# Editing a minibinder against a Bacillales ABM domain protein

The target was an ABM domain-containing protein from Bacillales. Its site was a mostly helical surface with adjoining loops, where acidic side chains lay beside a pair of alanines and a phenylalanine.

Target sequence: MTNLVNNAILKAKAGHEEQLKAELVKMLEPSRNESGCIQYTLHESIEPGVFVFYEIWEDEAALEFHMNTPHFKSYRENIASLVDSREAFRLHKVEQ

Starting minibinder, 85 residues: SPEARREREIFALEVLIYKYINEIQQFLKGAPHPEMSGELERLTAEFRRAKRAEDKEGLAEVARRLKALNERAAAHYMREEAKRQ

Co-folded model of the target and the binder:
Amino acid sequence: MTNLVNNAILKAKAGHEEQLKAELVKMLEPSRNESGCIQYTLHESIEPGVFVFYEIWEDEAALEFHMNTPHFKSYRENIASLVDSREAFRLHKVEQ
Amino acid sequence: SPEARREREIFALEVLIYKYINEIQQFLKGAPHPEMSGELERLTAEFRRAKRAEDKEGLAEVARRLKALNERAAAHYMREEAKRQ
């Protein structure tokens, strides 16, 4: 059984950094309450206006469910005018 | 290919199961029911075993039972909500 890592990287439009941050923070509790969520963490970059979600899911199906939740859909709607870009990468740990 | 079709079917069942589990949890958070909570816990364990085994038939059976539990939890929630009205 292989957990899935997902990184979502968001760049705020100039002047919308605090608004974006506030919307991103709202995702933490509902996402962490999902039964398939192992970890859901938000980081601010030292680069102004860049934020990263670091997520660990039980599997790809858990992440697929997450993307169809009402809180995910609301977040995507609410940030649409606040971001220059959003990218997400599904990742596996590179082992030594 | 048949293998790719099986993989897609397993994925779809797993997504559906996560949906039922999360919905039942929400209903029972709003209207607690210890017997249904215990049933959810047992079905979640069965889900994880079937997932590890890539057991499509087991996943389908768990999904069917979770669908039925979801309907019962929703009905229970509605009855408790009506009492608050």
């Amino acid at each position: 059984m292989t957990n899935l890592v997902n990184n979502a990287i968001l760049k705020a439009k100039a002047g919308h950094e605090e608004q974006l941050k506030a919307e991103l923070v709202k995702m933490l509790e509902p996402s962490r309450n999902e039964s398939g969520c192992i970890q859901y963490t938000l980081h601010e970059s030292i680069e102004p206006g860049v934020f990263v979600f670091y997520e660990i899911w039980e599997d790809e199906a858990a992440l697929e469910f997450h993307m169809n939740t009402p809180h995910f859909k609301s977040y995507r709607e609410n940030i649409a005018s606040l971001v220059d870009s959003r990218e997400a990468f599904r990742l596996h740990k590179v082992e030594q | 290919s048949p293998e790719a079709r099986r993989e897609r079917e397993i994925f779809a069942l797993e997504v559906l199961i996560y949906k039922y589990i999360n919905e039942i949890q929400q209903f029972l958070k709003g209207a607690p029911h210890p017997e249904m909570s215990g049933e959810l816990e047992r079905l979640t364990a069965e889900f994880r075993r079937a997932k590890r085994a890539e057991d499509k038939e087991g996943l389908a059976e768990v999904a069917r039972r979770l669908k039925a539990l979801n309907e019962r939890a929703a009905a229970h929630y509605m009855r408790e909500e009506a009492k608050r009205q």

All structures and binding effects here were predicted from modelled interfaces, not measured. Each step edited the incumbent, meaning the best design so far. Residues belong to the binder unless identified as the target's.

## Step 1: Val15 to Leu, Lys51 to Arg, Arg52 to Phe

With Val15 to Leu in helix 1, plus Lys51 to Arg and Arg52 to Phe in helix 2, predicted affinity declined. Leu15 traded target Ala61 for target Phe65, Arg51 kept the salt bridges to target Glu58 and Asp59, and Phe52 lost the arginine's contact with target Met1. No edit could be blamed individually, and the starting design stayed.

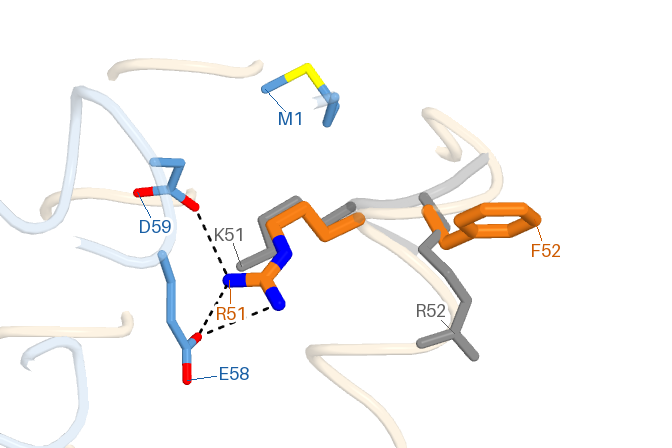
Lys51 to Arg and Arg52 to Phe, with old side chains in gray, new ones in orange, and target Met1, Glu58 and Asp59 in blue. Throughout, dashed lines are the polar contacts of just the one model drawn; the description keeps to bonds found in a majority of the models.

## Step 2: Tyr18 to Thr, Asn22 to Val

The variant with Tyr18 to Thr and Asn22 to Val, both in helix 1, was predicted to bind far less strongly. Tyr18 had lain across target Gly36, Asp59, Ala61, Ala62 and Phe65, hydrogen bonding to target Glu58 and Asp59, while Asn22 had hydrogen bonded to target Ser35. The variant could not be placed reliably, plausibly because threonine was too short to span the tyrosine's site.

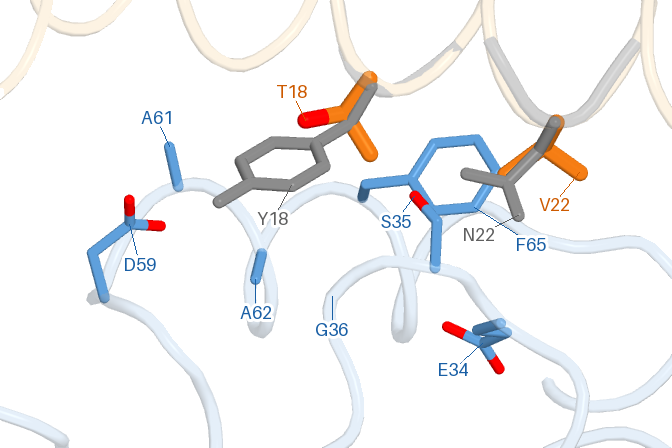
Tyr18 to Thr and Asn22 to Val, overlaid on the earlier pose near target Ser35, Asp59 and Phe65.

## Step 3: Phe11 to Arg

Changing Phe11 to Arg in helix 1 seemed to hurt predicted binding badly. The ring had rested against target Glu60, Ala61 and Glu64, and no convincing bound arrangement emerged without it. Arginine might look attractive beside glutamates, but this spot probably wanted a flat, nonpolar cover for the alanine and the glutamates' carbon stems.

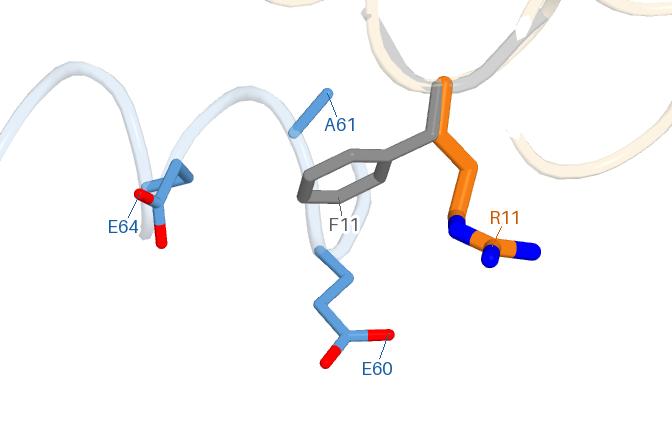
Phe11 to Arg, superimposed on the earlier pose beside target Glu60, Ala61 and Glu64.

## Step 4: Ala4 to Glu, Asn22 to Tyr

For this binder, Ala4 to Glu with Asn22 to Tyr greatly helped modelled binding, and both helix 1 edits were carried forward. Tyr22 gave up the hydrogen bonds to target Ser35, kept contact with target Phe65 and reached target Pro70. Aromatic rings sit well against both phenylalanine and proline, so this was the likelier source of the gain. Position 4 had no lasting target contact either way, though the edits were never separated.

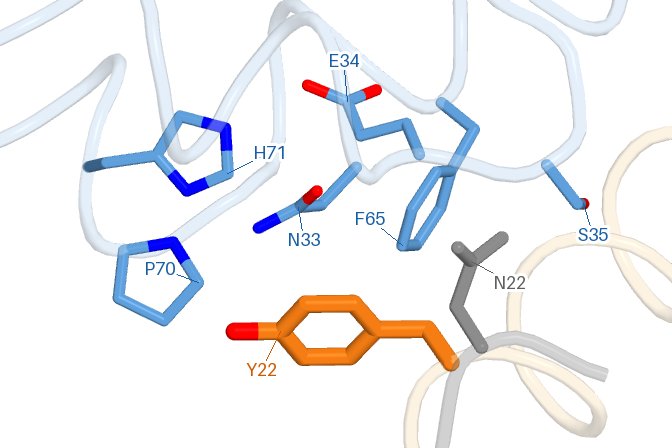
Asn22 to Tyr among target Ser35, Phe65, Pro70 and His71.

## Step 5: Tyr18 to Ile, Glu54 to Tyr

The variant combining Tyr18 to Ile and Glu54 to Tyr behaved as a severely compromised binder in the predictions. Glu54, in a loop, had made no regular contact with the target, so suspicion fell on position 18. Isoleucine preserved hydrophobicity but offered neither ring nor hydroxyl, and the variant's placement was uncertain.

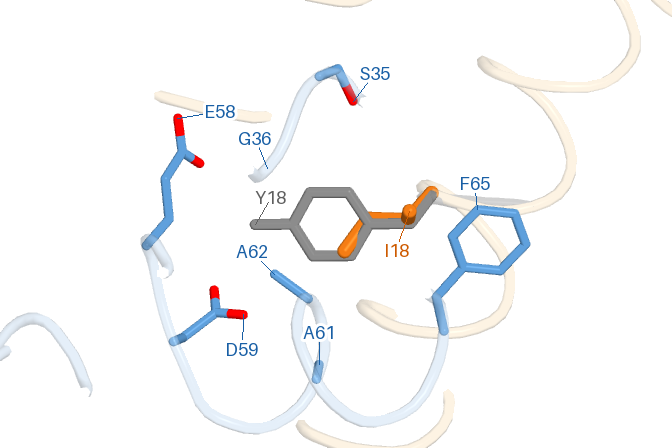
Tyr18 to Ile, laid onto the earlier pose near target Gly36, Asp59 and Phe65.

## Step 6: Phe27 to His, Met78 to Ala, Lys83 to Arg

With Phe27 to His in helix 1, plus Met78 to Ala and Lys83 to Arg in helix 3, computed affinity improved, making this the incumbent. None of these positions consistently touched the target before or after, so the contacts did not explain the gain.

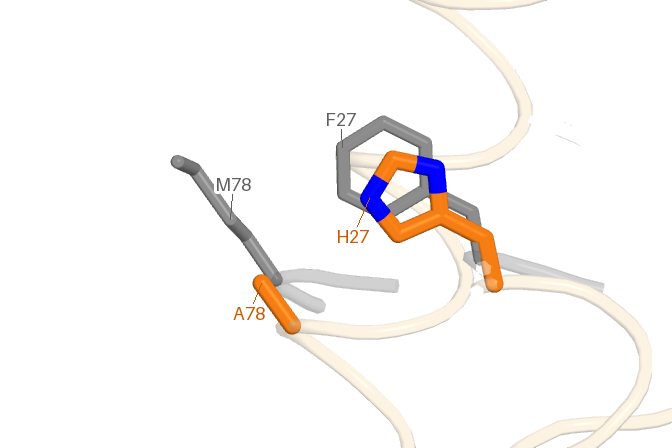
Phe27 to His and Met78 to Ala, with no target residue near enough to draw.

## Step 7: Phe11 to Lys, Tyr18 to Arg, Arg48 to Tyr

The variant carrying Phe11 to Lys, Tyr18 to Arg and Arg48 to Tyr was expected to bind far more weakly. It removed both helix 1 rings at once, along with a helix 2 arginine that had formed a salt bridge to target Glu58 and a hydrogen bond to the backbone of target Ser35. No dependable pose resulted, suggesting that the new charges could not replace those interactions.

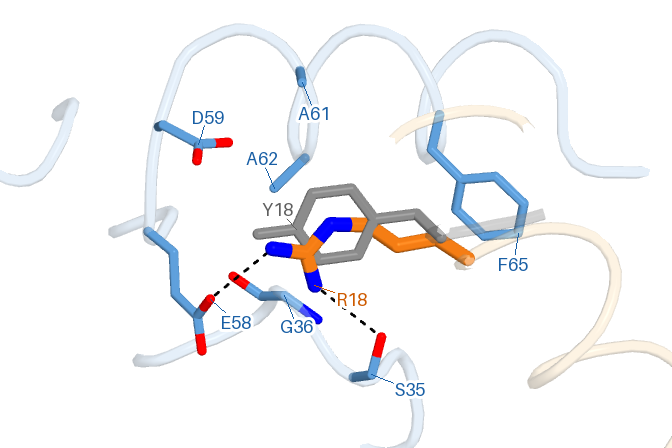
Tyr18 to Arg beside target Glu58, Asp59 and Phe65.

## Step 8: Val15 to Phe, Tyr18 to Thr, Tyr22 to His

Together, Val15 to Phe, Tyr18 to Thr and Tyr22 to His appeared to do great harm to modelled binding. Val15 had fitted against target Ala61 and Glu64, where phenylalanine may have been too bulky, and both tyrosines became smaller residues. The binding geometry was unresolved, as it had been in the earlier variant containing Thr18.

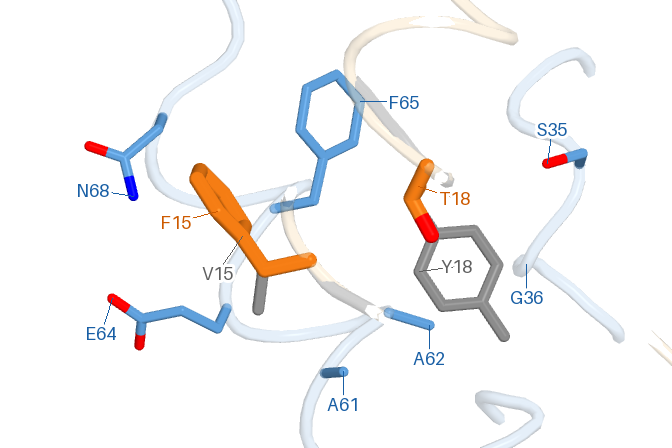
Tyr18 to Thr and Val15 to Phe, overlaid on the earlier pose near target Ala61, Glu64 and Phe65.

## Step 9: Tyr22 to Trp, Arg48 to His

In this design, Tyr22 to Trp with Arg48 to His strongly hindered predicted binding, and no trustworthy complex emerged. Tryptophan may have been too large for the spot by target Phe65 and Pro70. Alternatively, the shorter, mostly neutral histidine may have failed to hold target Glu58.

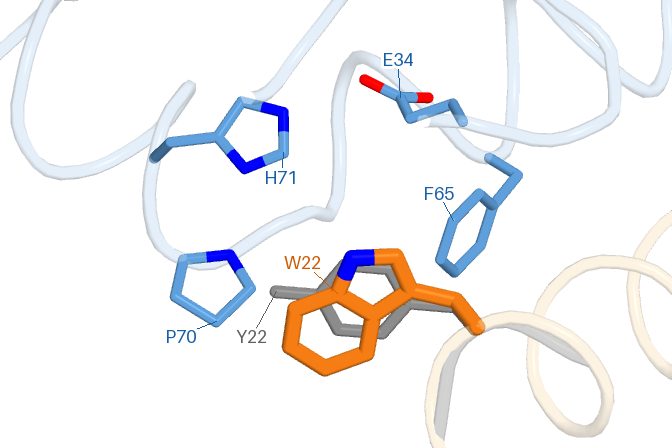
Tyr22 to Trp, set on the earlier pose by target Phe65, Pro70 and His71.

## Step 10: Ile21 to Asn

The Ile21 to Asn variant came out as a weaker predicted binder. Both side chains only grazed target Ser35, so the contacts offered little explanation. Asparagine's poorer helix-forming tendency may have unsettled helix 1.

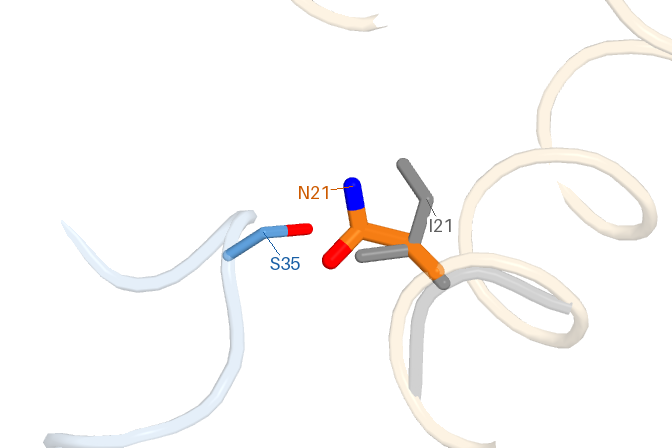
Ile21 to Asn next to target Ser35.

## Step 11: Glu14 to Lys

With Glu14 to Lys in helix 1, predicted affinity rose, and the edit joined the incumbent. Glu14 had held a negative charge close to target Asp59, whereas Lys14 leaned against target Ala61. No new salt bridge appeared, so the benefit probably came from relieved repulsion and some added packing.

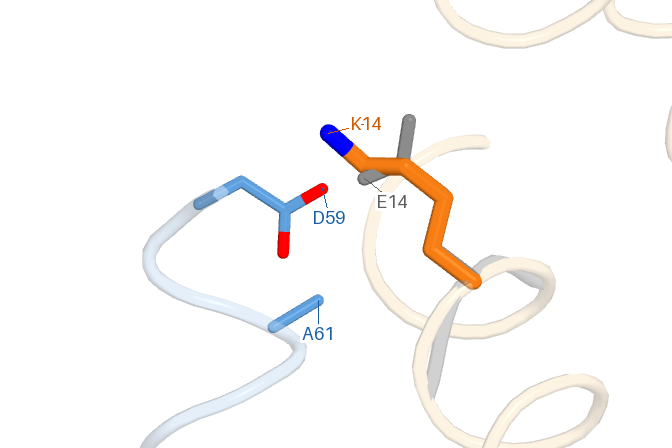
Glu14 to Lys with target Asp59 and Ala61.

## Step 12: Phe11 to Trp, Tyr18 to Arg

The variant with Phe11 to Trp and Tyr18 to Arg was computed to bind much less strongly. Trp11 kept the phenylalanine's partners, and Arg18 formed salt bridges to target Glu58 and Asp59 but lost target Ala61. Nearby, Ile21 settled against target Ser35 while Val15 left target Glu64. The salt bridges apparently could not make up for the altered fit, although tryptophan may have shared the blame.

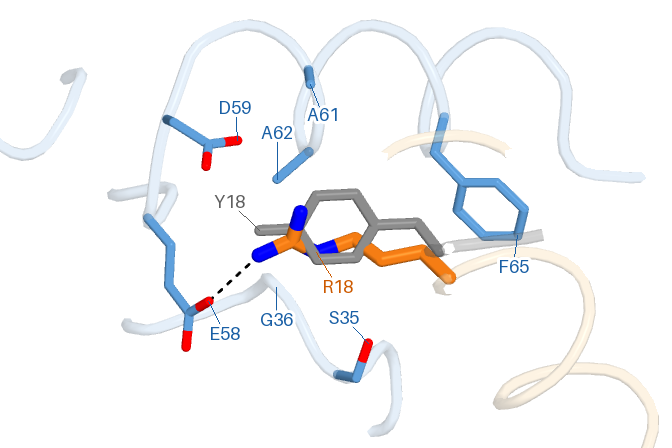
Tyr18 to Arg among target Gly36, Glu58, Asp59, Ala61 and Phe65.

## Step 13: Lys19 to Val

The Lys19 to Val change in helix 1 seemed to hurt computed binding. Both residues contacted target Phe65, leaving the cause unclear. Lysine's long chain may have covered the ring better, and its charge and helical preference may also have mattered.

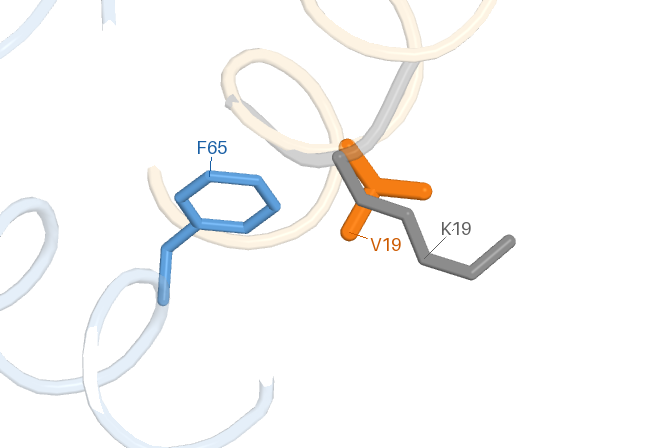
Lys19 to Val against target Phe65.

## Step 14: Glu7 to Arg, Gln25 to Lys, Lys51 to Arg

For this binder, Glu7 to Arg, Gln25 to Lys and Lys51 to Arg were together predicted to be roughly neutral, and were not kept. In helix 1, position 7 stayed out of the interface, Lys25 gained a hydrogen bond to the backbone of target Asn33, and Lys14 met target Asp59. However, Arg51 bridged only to target Glu58, and Arg48 lost its salt bridge and hydrogen bond. Gains and losses may have cancelled.

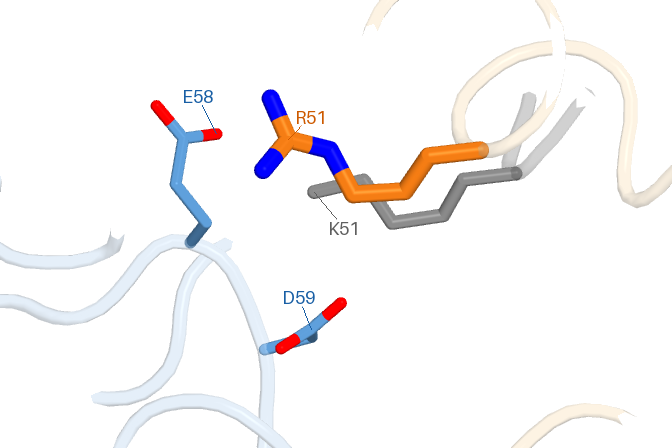
Lys51 to Arg near target Glu58 and Asp59.

## Step 15: Lys14 to Pro

The Lys14 to Pro variant behaved as a far poorer binder in the models. Pro14 merely brushed target Ala61, and Phe11 lost target Ala61 and Glu64, although Tyr18 regained a hydrogen bond to target Glu58. Proline lacks the backbone hydrogen needed for helical bonding, so it probably distorted helix 1.

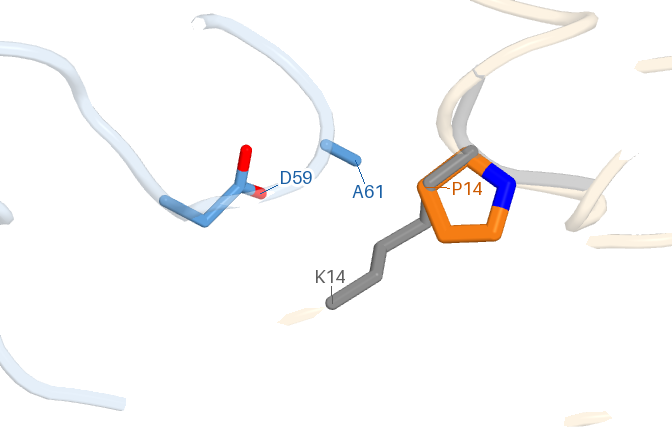
Lys14 to Pro beside target Asp59 and Ala61.

## Step 16: Phe11 to Val, Gln25 to Ile

With Phe11 to Val and Gln25 to Ile, modelled affinity fell steeply. Val11 reached only target Ala61, Ile25 lost a faint contact with target Asn33, and Arg48 again shed its polar bonds. Because that Arg48 loss had been tolerated in step 14, the missing ring was the stronger suspect.

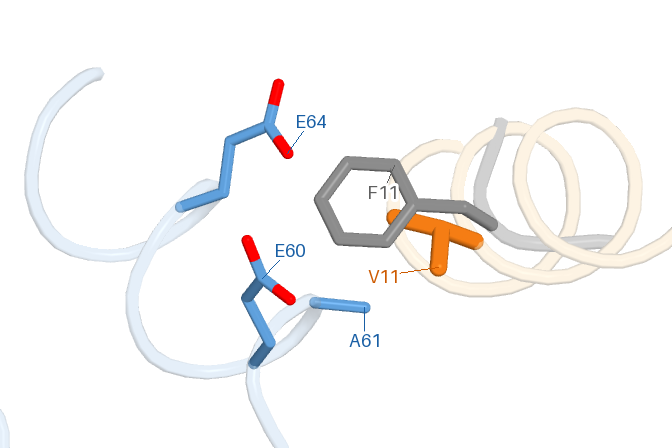
Phe11 to Val with target Glu60, Ala61 and Glu64.

## The final design

The best design was the incumbent from step 11, predicted to bind far better than the start and with a confidently modelled interface. It carried Ala4 to Glu, Glu14 to Lys, Asn22 to Tyr, Phe27 to His, Met78 to Ala and Lys83 to Arg.

Final sequence: SPEERREREIFALKVLIYKYIYEIQQHLKGAPHPEMSGELERLTAEFRRAKRAEDKEGLAEVARRLKALNERAAAHYAREEARRQ

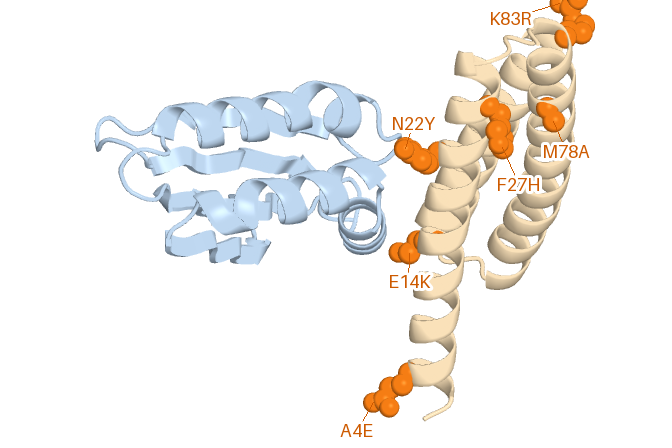
The whole final complex, with the target pale blue, the binder pale orange and side chains that differ from the start as orange spheres.

## What this target wanted

The predictions favored an aromatic stripe along helix 1: Phe11 over target Glu60, Ala61 and Glu64, Tyr18 spanning target Gly36, Asp59 and Phe65, and Tyr22 against target Phe65 and Pro70. A compact Val15 and a long Lys19 filled in between.

Around that stripe they favored positive side chains, with lysine replacing glutamate at position 14, Arg48 pairing with target Glu58, and Lys51 with target Glu58 and Asp59.

They argued against trading rings for charges or short side chains. Every variant altering Phe11 or Tyr18 fared far worse, though Tyr18 was never changed alone. They also disfavored proline at 14, valine at 19 and asparagine at 21, all poorer helix formers than the residues they replaced.